# A minibinder along the strand of an RHS repeat protein

The surface this binder covers is an exposed β-strand near the start of the target chain, rich in tryptophan, together with the sheet beside it. The target is an RHS repeat domain-containing protein from Pectobacterium, possibly just one domain of it, and the binder is 69 residues long.

Target sequence: NRWQWWLDADGRVIRERDMAGTETHYGYDEDGHGITVRNGEGETRHFLYDGRGLLIKETAPDDTLHYRYDAAGRLTEV

Starting binder: GDLPLEVPIEFSDGIQSVEASVREDENGKYLVVTFRDKNGNPLEITLPLPADADPRDLALKAVATVLSQ

All structures and outcomes here are model predictions, and experiments might show something different.

At the start, the binder's first strand pairs with the target's, with backbone hydrogen bonds from binder Gln16, Val18 and Ala20 to target Leu7, Trp5 and Trp3. Its second helix lies over Trp3 and Trp5 and reaches target Gly11. Binder Glu19 forms a salt bridge with target Arg2, and binder Arg56 another with target Glu16. Each step makes changes in the running best and is compared with it.

## The strand and the helix beside it

We begin with Glu19→Pro + Arg56→His + Ala59→Phe, which ranks far lower than the starting design. Both salt bridges disappear, although His56 hydrogen-bonds to target Glu16 and Tyr26. Phe59 reaches beyond target Trp5 to Leu7 and Val13, but the binder shifts, and its Leu60 and Leu67 lose their contacts. The extra bulk may displace the helix, and proline generally suits a strand poorly.

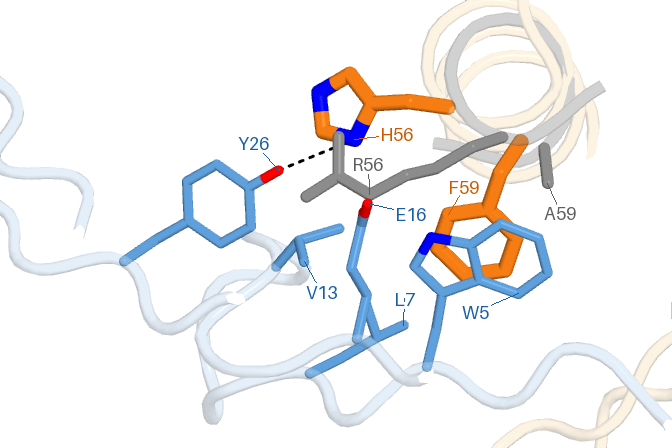
Arg56→His and Ala59→Phe near target Trp5, Leu7, Val13, Glu16 and Tyr26, with the old binder laid onto the new pose, old side chains gray, new ones orange and target residues blue. These views use one predicted model apiece and draw its polar contacts as dashes; the text goes by what most predictions agree on, which may be fewer bonds.

Next, Gln16→Gly + Pro55→Arg is predicted to be very harmful. Gln16 had paired with target Leu7 and Pro55 had rested against target Trp3, and now no reliable binding arrangement emerges. Glycine may loosen the strand, while arginine replaces a compact ring with a long, charged chain.

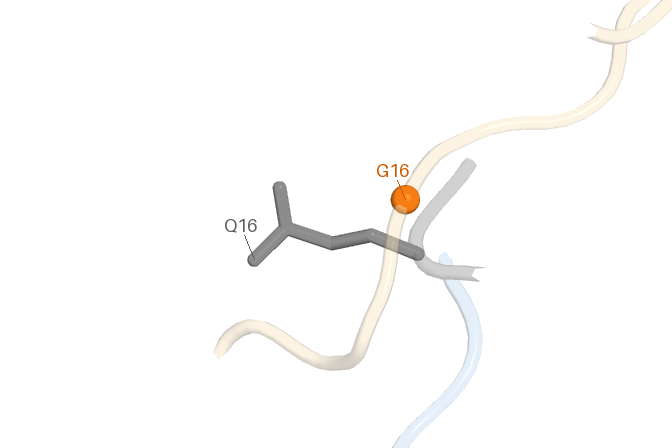
Gln16→Gly, with no target residue near enough to appear.

With Ala20→Leu + Ser21→Glu + Pro55→Tyr, the design ranks much lower. Leu20 keeps the backbone bond to target Trp3 and the contact with Trp5, Tyr55 still meets Trp3, and position 21 still only grazes the target. Yet binder Arg56 moves from Trp3 to Trp5, and Leu60 and Leu67 lose contact. Larger side chains around the tryptophans plausibly unseat the helix.

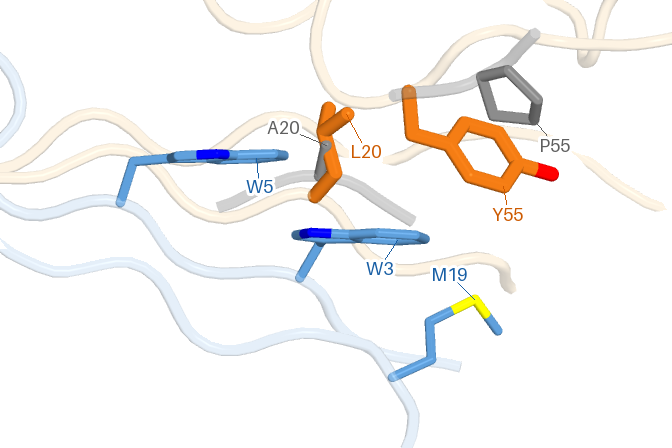
Ala20→Leu and Pro55→Tyr beside target Trp3, Trp5 and Met19.

Ile15→Leu + Pro55→Glu also ranks far lower. The old residues touched target Leu7 and Trp3 respectively, and the variant cannot be placed with confidence. Putting a charge against the tryptophan looks the more disruptive change, though this step cannot separate the two.

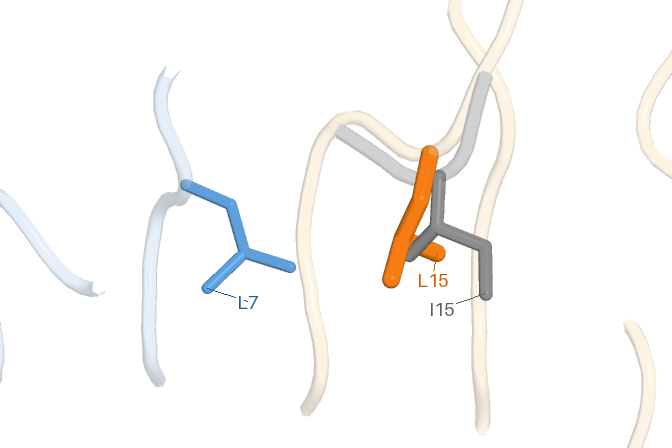
Ile15→Leu next to target Leu7.

## Away from the contact surface

Leu47→Thr + Pro50→Lys + Thr65→Val is predicted to be harmful. These positions, in the binder's third strand, a loop and the second helix, make no lasting contact with the target before or after. Binder Arg56 gains a contact with target Trp5, which does not explain the decline; an effect on the binder's own fold is possible.

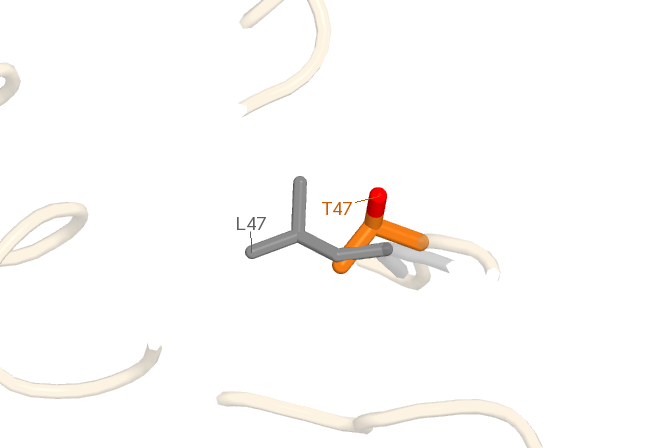
Leu47→Thr, with no target residue within drawing range.

## Around the tryptophans

Now take Arg56→Gln + Leu60→Lys, which ranks far below the running best. Gln56 stays against target Trp3 and hydrogen-bonds to it, but cannot form the salt bridge to target Glu16. Lys60 still touches Trp5, while binder Ala59 and Leu67 lose their contacts. The likely costs are the missing charge pair and a charged group where leucine offered a nonpolar surface.

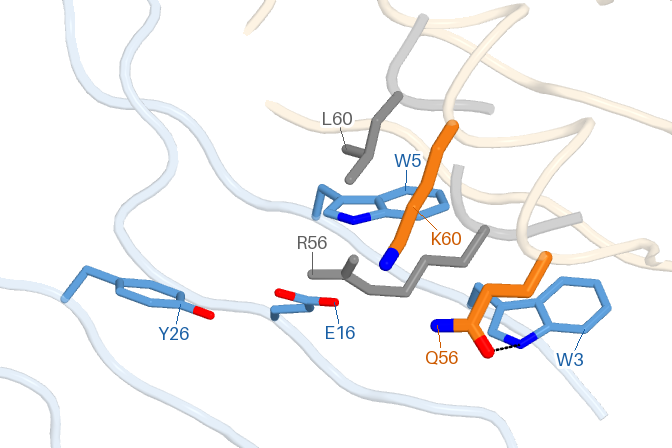
Arg56→Gln and Leu60→Lys among target Trp3, Trp5, Glu16 and Tyr26.

The prediction for Val18→Ser + Ala20→Phe is strongly harmful. Both old residues paired with the target backbone and touched its Trp5, and the variant finds no dependable pose. Serine gives up valine's nonpolar surface and strand preference, and phenylalanine may not fit where alanine did.

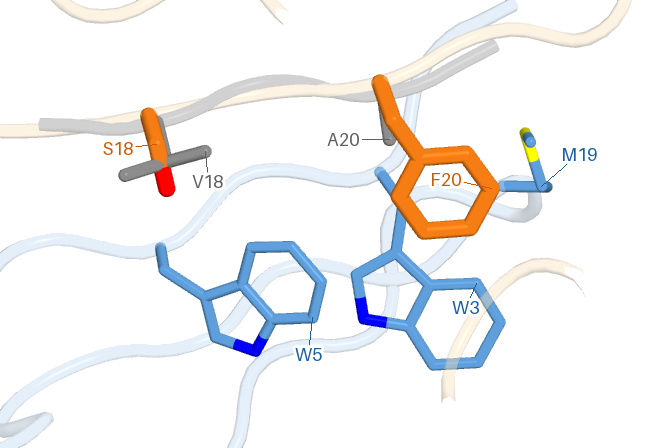
Val18→Ser and Ala20→Phe by target Trp3, Trp5 and Met19.

## Along the paired strand and the helix end

Gln16→Glu + Leu67→Val is predicted to be helpful, and both changes enter the running best. Binder Glu16 keeps the backbone bond to target Leu7, and the shorter Val67 still lies against target Gly11. Since the contacts are the same, they explain neither the gain nor which change supplies it.

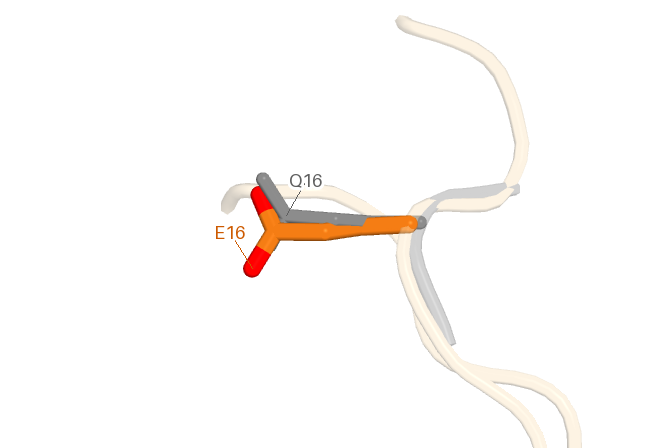
Gln16→Glu, with no target residue close enough to show.

Against this new running best, Glu16→Lys + Glu19→Leu + Ala20→Leu ranks far lower. All three positions belong to the paired strand, and the model no longer settles on a pose. Reversing a charge, removing the partner of target Arg2 and adding bulk beside target Trp5 could each contribute.

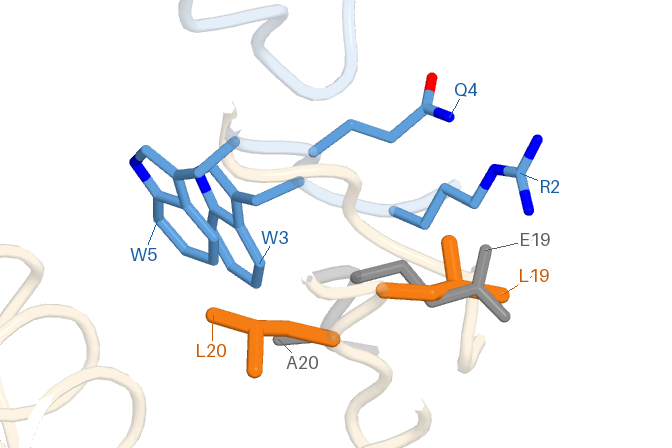
Glu19→Leu and Ala20→Leu laid onto the earlier design's pose, near target Arg2, Trp3, Gln4 and Trp5.

Ser17→Met + Pro55→Arg is predicted to do serious harm. Ser17 had touched target Trp6, and Pro55 target Trp3; neither replacement has a trustworthy placement. Arginine at 55 has now accompanied this result with different partners, which casts suspicion on it without clearing methionine.

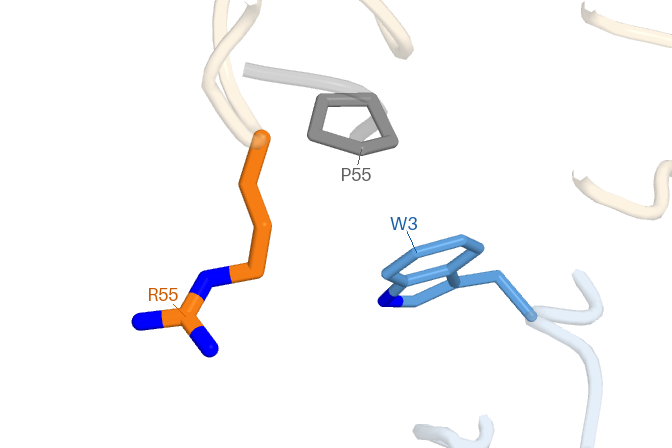
Pro55→Arg beside target Trp3, with the variant laid onto the earlier design's pose.

For Ala20→Leu + Val22→Leu, the ranking again drops steeply. Ala20 had touched target Trp5 and Val22 target Trp3, and with both enlarged the pose becomes uncertain. These changes stay nonpolar, so shape seems a likelier problem than polarity.

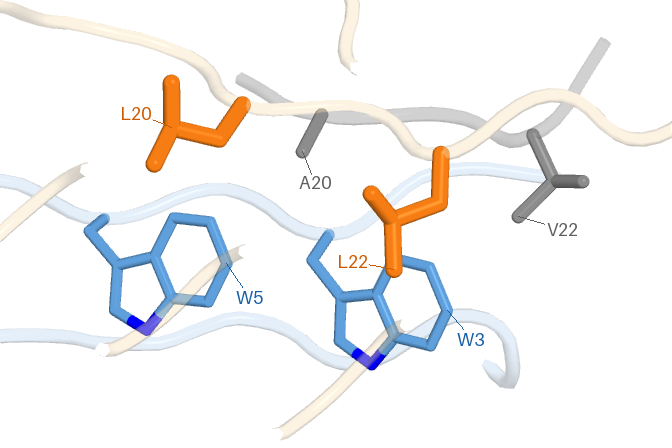
Ala20→Leu and Val22→Leu laid onto the earlier design's pose, by target Trp3 and Trp5.

Val18→Phe + Pro55→Gly ranks lower, though less drastically. Phe18 preserves the backbone bond and contact with target Trp5 and extends to Leu7, whereas Gly55 hardly reaches Trp3. The wider aromatic contact may fail to make up for the missing proline ring, or may itself be an awkward fit.

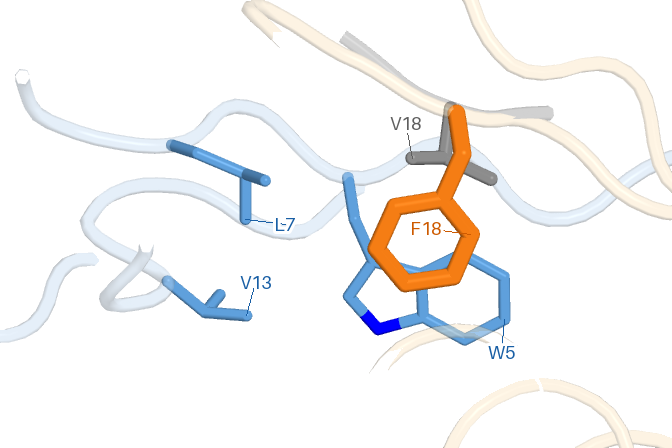
Val18→Phe near target Trp5, Leu7 and Val13.

Glu19→Asp + Val67→Gln is predicted to be harmless, ranking about level, and the running best stays as it is. Asp19 loses the salt bridge but touches target Arg2 and Gln4. Gln67 trades a packing contact for a hydrogen bond to the backbone of target Gly11. Either both positions are forgiving, or a gain offsets a loss.

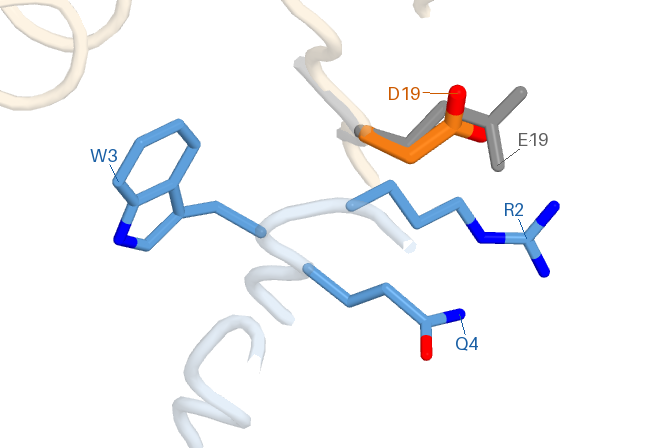
Glu19→Asp alongside target Arg2, Trp3 and Gln4.

Glu16→Gln + Val18→Thr + Ala20→Gln ranks far lower. These positions supplied the backbone pairing with target Leu7, Trp5 and Trp3, and no convincing pose remains. The starting design paired well with Gln16, so the polar groups introduced beside Trp5 are the stronger suspects.

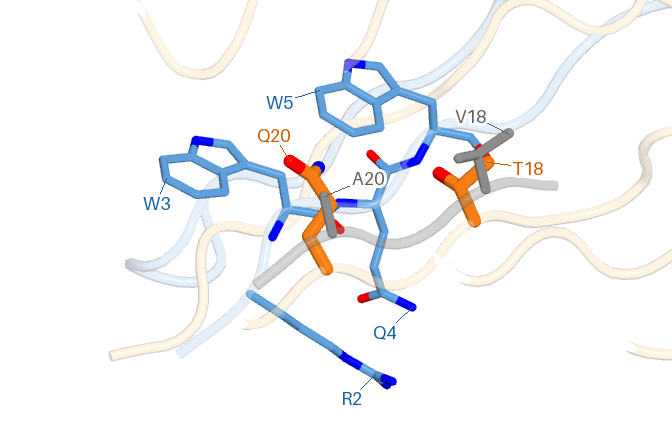
Val18→Thr and Ala20→Gln laid onto the earlier design's pose, near target Arg2, Trp3, Gln4 and Trp5.

## From the loop to the helix face

Ile15→Pro + Ser17→Gly + Leu60→Ala is predicted to be harmful. The old side chains met target Leu7, Trp6 and Trp5 respectively. None of the replacements keeps a stable contact, and the binder adopts a different pose, perhaps because too much packing surface has been trimmed away.

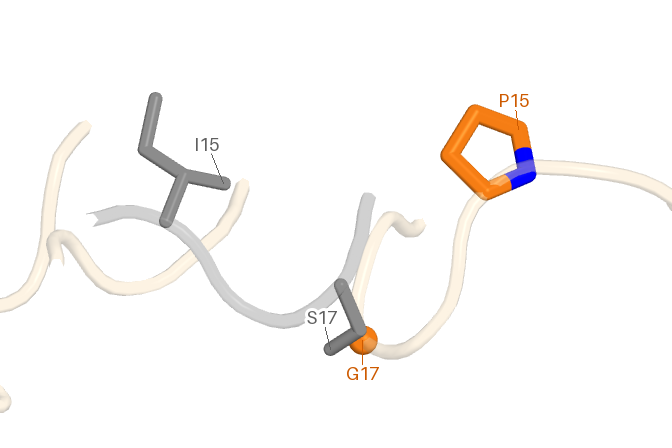
Ile15→Pro and Ser17→Gly, with the old binder laid onto the new pose and no target residue near enough to draw.

With Val18→Ala + Arg56→Phe + Val67→Tyr, the design ranks much lower. The old residues touched target Trp5, Trp3 and Gly11, and the new design has no well-defined pose. Alanine offers Trp5 less surface, phenylalanine cannot form a salt bridge with target Glu16, and tyrosine may crowd the helix end.

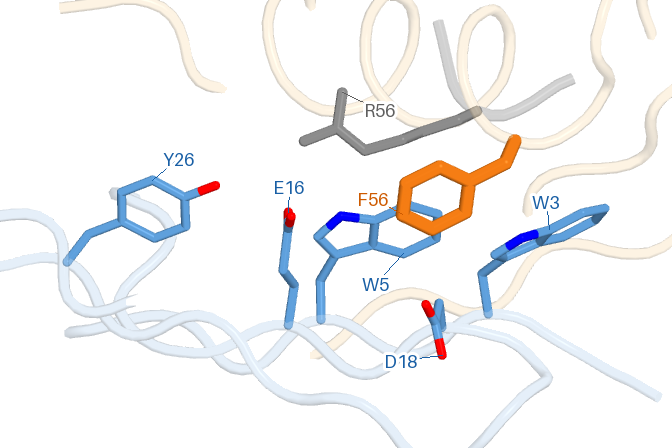
Arg56→Phe among target Trp3, Trp5, Glu16, Asp18 and Tyr26.

Ala20→Met + Arg56→Trp is predicted to be severely harmful. Both positions bordered the target's tryptophans, and the variant cannot be reliably positioned. It combines two features of earlier low-ranking designs: more bulk at 20 and loss of the arginine's salt bridge.

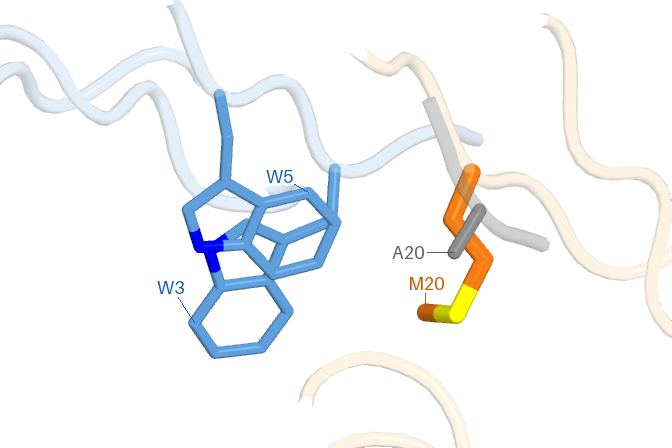
Ala20→Met beside target Trp3 and Trp5.

Asp13→Arg + Ile15→Leu + Val63→Ile ranks higher and becomes the running best. Position 13, in the first helix, has no lasting target contact either way, and Leu15 touches target Leu7 as isoleucine did. Val63 only brushed Leu7, but Ile63 rests against target Trp5. That contact is a plausible source of the gain, though no variant isolates it. Leucine at 15 is evidently tolerated here, which points to Pro55→Glu in their earlier pairing.

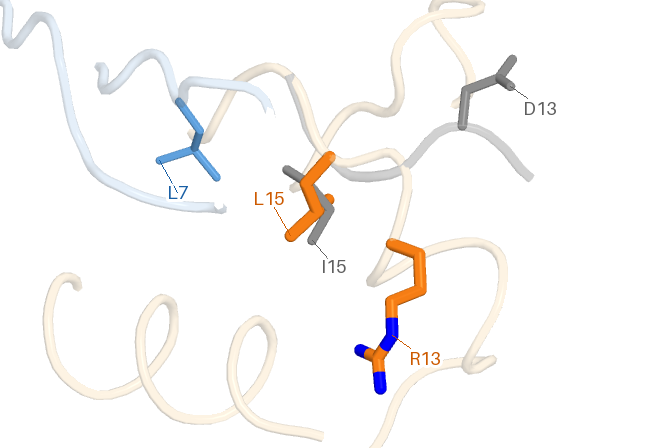
Asp13→Arg and Ile15→Leu, with target Leu7 shown.

## The resulting interface

The best design overall carries Asp13→Arg + Ile15→Leu + Gln16→Glu + Val63→Ile + Leu67→Val. It ranks higher than the start, and its interface is predicted with confidence.

Final binder: GDLPLEVPIEFSRGLESVEASVREDENGKYLVVTFRDKNGNPLEITLPLPADADPRDLALKAIATVVSQ

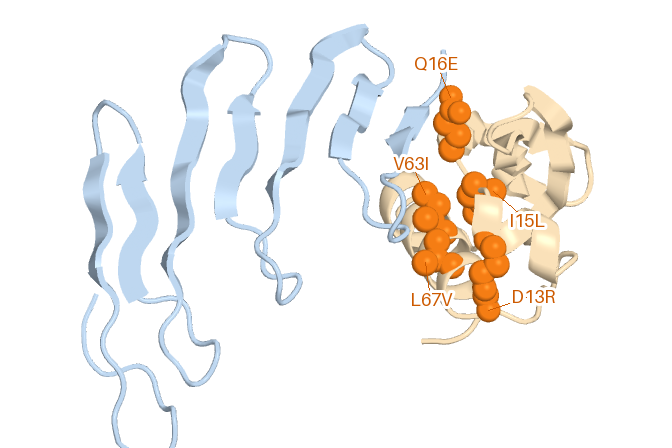
The whole final complex, with the target pale blue, the binder pale orange and side chains that differ from the start as orange spheres.

So what does this target want? The predictions favor backbone pairing through binder positions 16, 18 and 20, with a nonpolar cover over target Trp5. That cover comes from valine at 18, small alanines at 20 and 59, leucine at 60 and isoleucine at 63. Leucine or isoleucine at 15 meets target Leu7, and serine at 17 meets Trp6. At target Trp3, the predictions favor proline at 55 and arginine at 56, which also reaches target Glu16.

The margins appear more flexible: glutamate or glutamine at 16, an acidic residue at 19 near target Arg2, and valine, leucine or glutamine at 67 near Gly11. Because the changes came in groups, these preferences remain inferences. The predictions argue against enlarging position 20, making 18 small or polar, replacing Pro55 or Arg56, and putting glycine or proline into the paired strand.